A surface rich in asparagine, serine and glutamate poses a chemical problem: water already satisfies its polar groups, so a binder must repay the cost of displacing that water. The site here is such a surface, formed by strands and loops of an Enterobacterales acyl-CoA dehydrogenase, of which the sequence may be one domain. The binder is a nanobody.

Target sequence: MKKIVLTLLLASSFTMAHAAEYVKQNGALSLSTGSGTAEFNINASHGNASGVCNMEGIAESVGAGAGQRNRWVYSDSSSACVAVISELKDGSVYVMTRNCENYCGVSAVGSMDGNYREQ

Starting nanobody: QWQLVESGGGLVQAGGSLRLSCTASGFPVGTVNTGWYRQTAGNEREWVALITKRGITLYADSVKGRFTISRDNAKNTVYLQMNSLKPEDTAVYYCTANRIDRALGKPIEYWGQGTPVTVSS

Co-folded model of the target and the binder:
Amino acid sequence: MKKIVLTLLLASSFTMAHAAEYVKQNGALSLSTGSGTAEFNINASHGNASGVCNMEGIAESVGAGAGQRNRWVYSDSSSACVAVISELKDGSVYVMTRNCENYCGVSAVGSMDGNYREQ
Amino acid sequence: QWQLVESGGGLVQAGGSLRLSCTASGFPVGTVNTGWYRQTAGNEREWVALITKRGITLYADSVKGRFTISRDNAKNTVYLQMNSLKPEDTAVYYCTANRIDRALGKPIEYWGQGTPVTVSS
């Protein structure tokens, strides 16, 4: 009598937290994604001596738009600062900030924005 | 109490090298962003370099390729290796650490007392 070997296909569905580092010229983004959120840290400059931006927070998923894999929005609880973090289909991450100047040294304003590529 | 203490400054000939050290007490350097600024007499402080808590480094354009920032978490120390020094690198060098105050929505910076570097021609 041959025993039937039932190969059990385990469909392992688990949500993995993903931690990745991204860079652009004069910028670094750390992104740690979980269920419905992304924890981020952004450091950037324009390359001049006037300083850097340093910003961090927990952004909430808002569903991907056209050409995106993911999108998260951070709203500062103590200011009008908003950051939109979009993972594009090519795996890069686009950052747009508004009213986040308090996180920046002089002349570094605007340096957090742009496209970051996985390191 | 949180403190940063710089060391390693001094007099060096143009083309030479120095390594600055910044030892922290009261907090682990690996939990914050740390960096270096410098100041010449009569001028505003200039940003030089940053190492993020995740270990990514950023440099001002004037020092890229000559200076290297690094961190040793076991010694609670951040380093600035300065190579190919020029007279215009003469300054007091300050170590900094940054944390985010989320209640105020802004970074809070901590500073050392500075270590002077003189590069002679």

Nothing here is measured; structures and outcomes alike are computed. Numbering is sequential along each chain and follows no antibody scheme. Each step edits the baseline, the best design so far.

## Step 1: L104V/P107F

In the binder's CDR3, L104 grazes target S78 and P107 rests on target Y103. Is L104V/P107F worth synthesizing for tighter binding?

Result: Likely yes; predicted binding improves, and both edits join the baseline. V104 still grazes S78, and F107 lies against Y103. Binder N98 gains a hydrogen bond to target N54, while binder G105 loses its backbone bond to Y103. The phenyl ring may bury more surface, but neither edit can be credited alone.

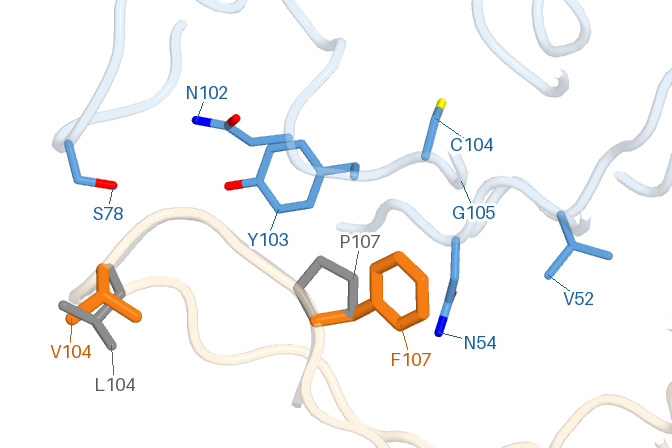
L104V/P107F near target S78, N54 and Y103, with old side chains gray, new ones orange and target residues blue. Only one of the repeated predictions is pictured each time, with dashes for its possible hydrogen bonds; only those that persist from model to model count as bonds in the text.

## Step 2: I100V

Binder I100, in CDR3, nestles against target N54, M55, E56 and Y103. If we introduce I100V, should we expect improvement?

Result: Yes, improvement is expected, and I100V is carried forward. Valine keeps the same partners, and binder R102 now reaches target G57. Removing one carbon may let the loop settle more comfortably while staying nonpolar.

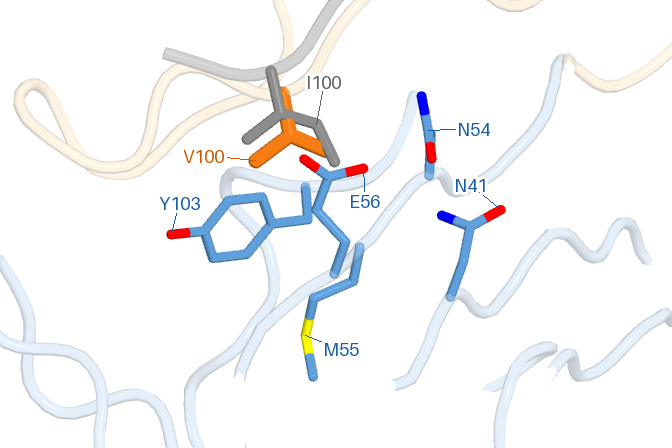
I100V among target N54, M55, E56 and Y103.

## Step 3: F107N

Binder F107 now contacts target N54, Y103 and C104, and its backbone hydrogen-bonds to that of target N102. Does F107N make the binder stickier?

Result: No, it is predicted to be less sticky, and F107 stays. Asparagine touches and hydrogen-bonds to target N54 but gives up the other contacts, and binder N98 loses its own bond to N54. Trading one polar bond for another probably cannot repay the lost packing.

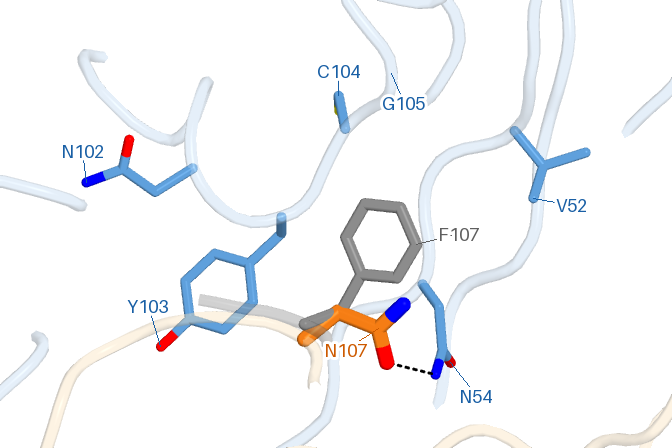
F107N beside target N54, N102, Y103 and C104.

## Step 4: V100N/A103Q

Binder V100 sits against target N54, M55, E56 and Y103, while nearby binder A103 skims target S78. Does the nanobody bind better with V100N/A103Q?

Result: No, predicted binding is far worse, and the baseline stands. N100 hydrogen-bonds to the target backbone at N54 and E56, and Q103 bonds through its backbone to S78. Stripping water from an amide at position 100 may cost more than these bonds return, though A103Q could contribute.

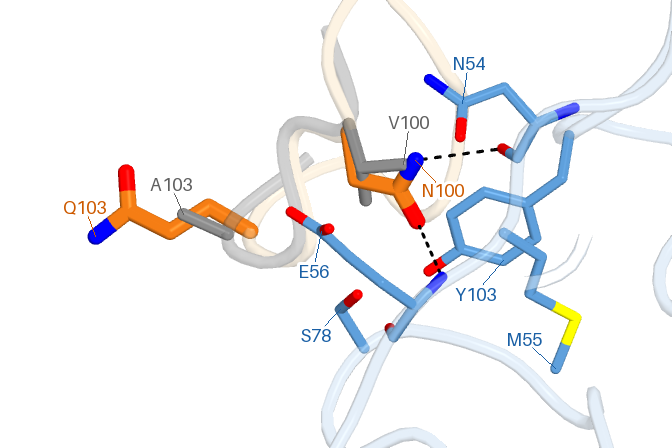
V100N/A103Q with target N54, E56, S78 and Y103.

## Step 5: R99E/V100T

Binder R99 only brushes target N54, next to the closely packed V100. Suppose R99E/V100T is present. Would the nanobody be a poorer binder?

Result: Yes, a far poorer one is predicted, so neither edit is kept. E99 remains marginal. T100 hydrogen-bonds to target N54 but stops packing against M55, and binder K106 and F107 lose contact with target N102 and C104, respectively. Threonine resembles valine in shape, making its polar hydroxyl a suspect, but so is the charge reversal at 99.

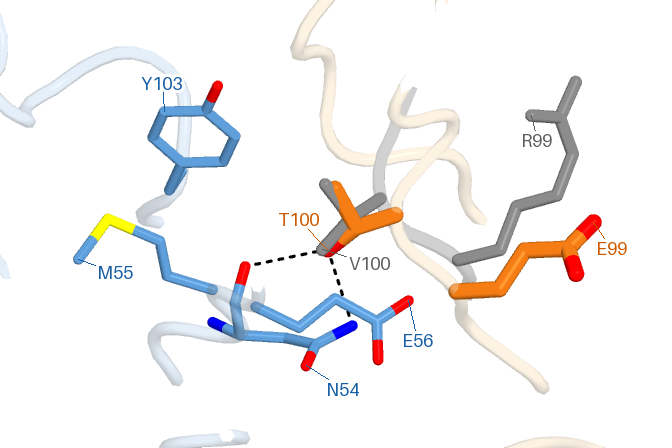
R99E/V100T near target N54, M55, E56 and Y103.

## Step 6: R102Q/G105L

In CDR3, binder R102 lies along target E56 and G57, and both it and binder G105 make backbone hydrogen bonds to target S78. Would R102Q/G105L hurt binding?

Result: Yes, it is predicted to hurt badly, and the pair is dropped. Q102 scarcely reaches E56. L105 leans on target D76 and S78, but both backbone bonds vanish, as does packing by binder V100 on target M55 and binder K106 on target N102. The loop may need arginine's reach, glycine's flexibility or both.

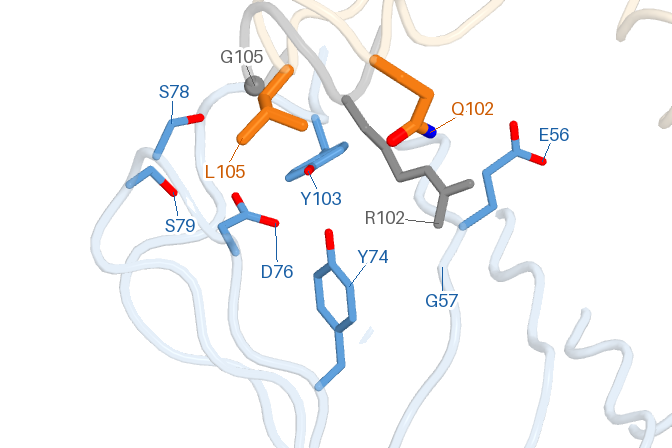
R102Q/G105L with target E56, G57, D76 and S78.

## Step 7: F107I

The ring of binder F107 covers target N54, Y103 and C104. Is F107I worth making if the goal is tighter binding?

Result: Probably not; predicted binding looks unchanged, and F107 remains. Isoleucine loses C104 but retains N54, Y103 and the backbone bond to target N102. Set beside F107N, this suggests that nonpolar bulk matters more than aromaticity.

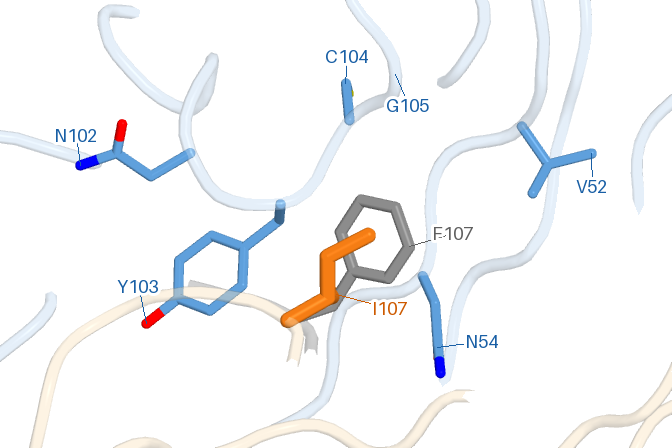
F107I beside target N54, N102, Y103 and C104.

## Step 8: R99P

Binder R99 has only a glancing contact with target N54. Should we expect the binder to improve with R99P?

Result: No, expect a steep decline; the baseline holds. Proline hardly touches N54 either, but binder N98 now bonds to that residue through its backbone instead of its side chain, and binder F107 loses its backbone bond to target N102. Proline restricts the main chain and lacks an amide hydrogen, so it probably distorts CDR3.

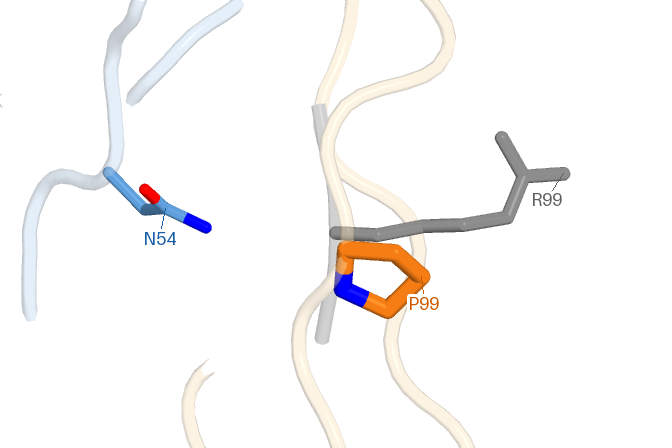
R99P next to target N54.

## Step 9: L58I/F107Q

Binder L58, in CDR2, rests on target N26, G27, N43 and A44, and binder F107 on target N54, Y103 and C104. Does L58I/F107Q make the nanobody stickier?

Result: No, it is modelled as much less sticky and is set aside. I58 loses A44, and Q107 loses C104 while hydrogen-bonding to the target backbone at V52 and Y103. The salt bridge from binder R54 to target E21 also breaks. A penalty for polarity at 107 would match step 3, but L58I may share the blame.

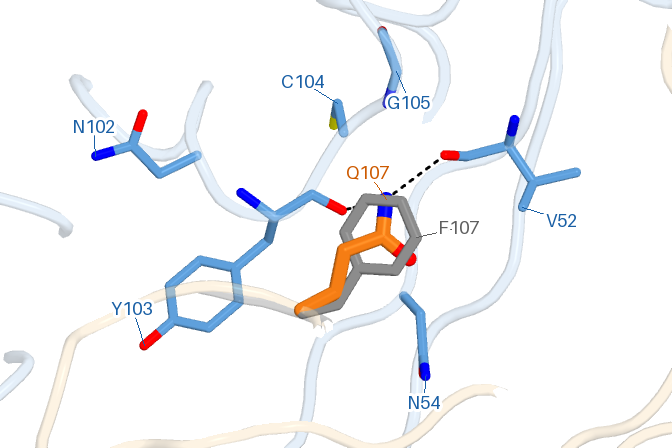
F107Q near target V52, N54, Y103 and C104.

## Step 10: N33A/V104L

Binder N33, in CDR1, hydrogen-bonds to target N43, and binder V104 grazes target S78. Does the nanobody bind better with N33A/V104L?

Result: Yes, better binding is predicted, and this becomes the baseline. A33 only skims target N43 and N54, and the restored L104 grazes S78. Elsewhere, binder L50 meets target V52, binder K53 meets target N41, and binder N98 adds a backbone bond to target N54. A smaller residue at 33 may let its neighbors approach, although the two edits are not separated.

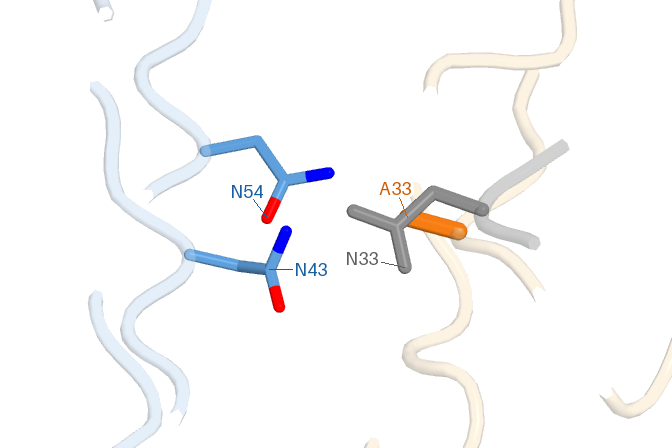
N33A with target N43 and N54.

## Step 11: L58D/F107S

Binder L58 now touches target N26, G27 and N43, while binder F107 spans target N54, Y103, C104 and G105. Suppose the nanobody carries L58D/F107S. Would it be a poorer binder?

Result: Yes, a poorer one is expected, and neither edit stays. D58 hydrogen-bonds to target N26 and S45, and S107 to the backbone of Y103, but their packing shrinks to just N26 and Y103. New polar bonds again seem a weak substitute for buried nonpolar surface, with each edit's share unknown.

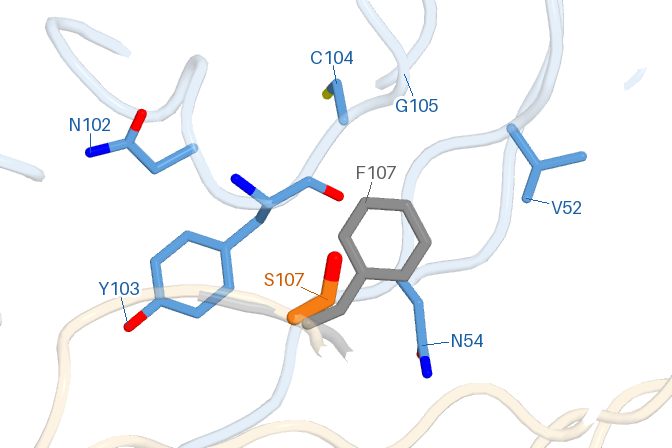
F107S beside target N54, Y103, C104 and G105.

## Step 12: R54N

Binder R54, in CDR2, lies against target E21. Would R54N hurt how the binder sticks?

Result: No, no real effect is predicted, and the baseline is retained. The new asparagine leaves E21 and hydrogen-bonds to target S30. Arginine's positive charge appears dispensable, perhaps because water screens its attraction to the glutamate.

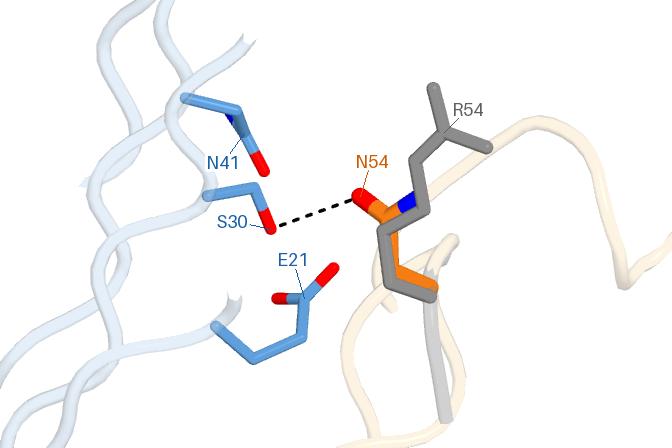
R54N near target E21, S30 and N41.

## Step 13: R54F/L104T

Binder R54 contacts target E21, and binder L104 just reaches target S78. Is R54F/L104T worth synthesizing for higher affinity?

Result: No, it is predicted to bind far worse and is discarded. F54 lies against target E21, S30 and N41, while T104 has no lasting contact. Binder K53 loses N41, and binder R102 loses both target G57 and its backbone bond to S78. The losses at R102 hint that L104T unsettles CDR3, but R54F cannot be excluded.

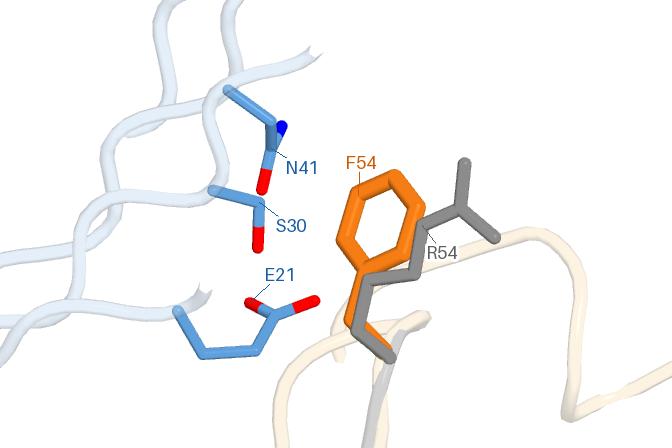
R54F with target E21, S30 and N41.

## Step 14: R54Y

The baseline still has R54 against target E21. If we introduce R54Y, should the binder improve?

Result: Yes, improvement is expected, and R54Y joins the baseline. Tyrosine lies across target S30 and N41, and binder L58 gains target A28, though binder K53 loses N41 and binder F107 loses target G105. A flat ring with a polar tip plausibly suits these strands. This shifts suspicion in step 13 toward L104T, unless tyrosine's hydroxyl is decisive.

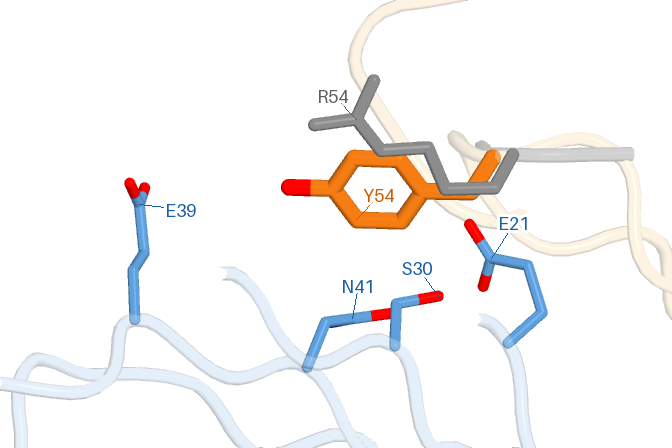
R54Y near target E21, S30, E39 and N41.

## Step 15: R99S

Binder R99 still makes little contact with target N54. Does R99S make the binder stickier?

Result: No, it is predicted to be about equally sticky, and R99 stays. Serine also only brushes N54. The arginine side chain thus seems unnecessary, which supports a backbone explanation for R99P.

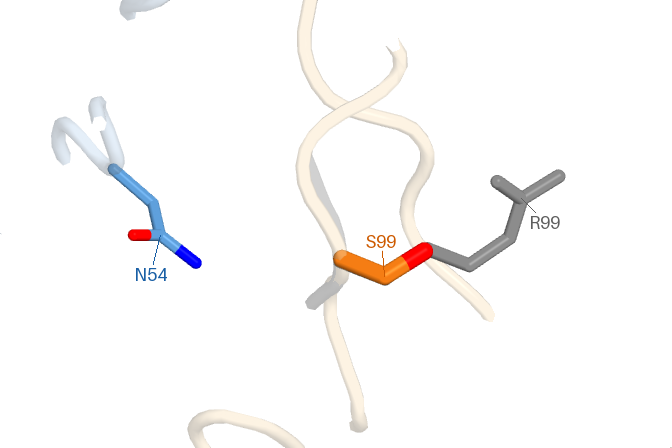
R99S next to target N54.

## Step 16: A33G/L50T

Binder A33 skims target N43 and N54, and binder L50, in CDR2, presses on target N43 and V52. Is binding better with A33G/L50T?

Result: No, computed binding is far worse, and the baseline stands. G33 grazes only N54, and T50 scarcely reaches N43 or V52. Target N54 also loses its bond to the backbone of binder N98 and its packing with binder F107. Shrinking both side chains may leave a gap, and glycine may loosen the backbone; the effects cannot be separated.

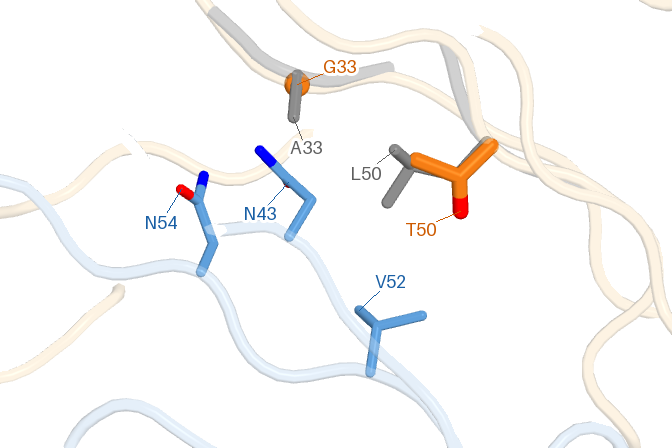
A33G/L50T with target N43, V52 and N54.

## What this target wants

The best design is that of step 14. It differs from the start by N33A/R54Y/I100V/P107F and is predicted to bind far better.

Final nanobody: QWQLVESGGGLVQAGGSLRLSCTASGFPVGTVATGWYRQTAGNEREWVALITKYGITLYADSVKGRFTISRDNAKNTVYLQMNSLKPEDTAVYYCTANRVDRALGKFIEYWGQGTPVTVSS

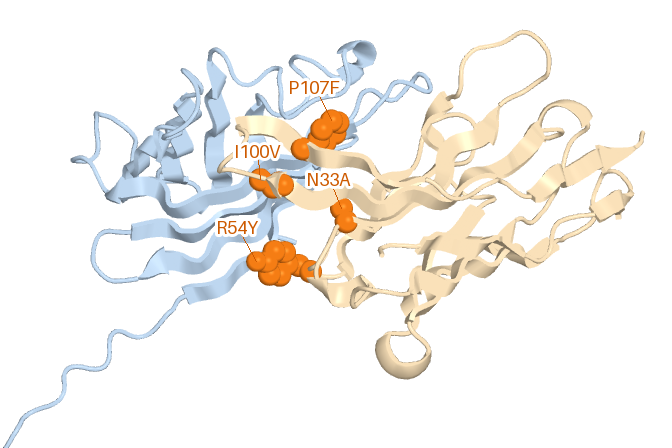
The final complex, with the target pale blue, the binder pale orange and side chains that differ from the start as orange spheres.

The predictions favor well-fitted nonpolar side chains against this polar surface. In CDR3, that means valine over isoleucine at 100 and phenylalanine or isoleucine at 107, both positions covering target N54 and Y103. In CDR2, they favor tyrosine at 54 over target S30 and N41. Evidence from paired edits also supports binder alanine at 33, leucine at 50, 58 and 104, arginine at 102 and glycine at 105.

Binder N98 hydrogen-bonds to target N54, binder K53 forms a salt bridge with target E56, and framework residues Y37, W47 and D61 extend the interface, though none of these is varied. Binder position 99 tolerates serine.

The predictions argue against proline at 99 and against replacing the packed hydrophobic residues with polar ones. Such variants often gain hydrogen bonds, yet every one tried is predicted to bind worse.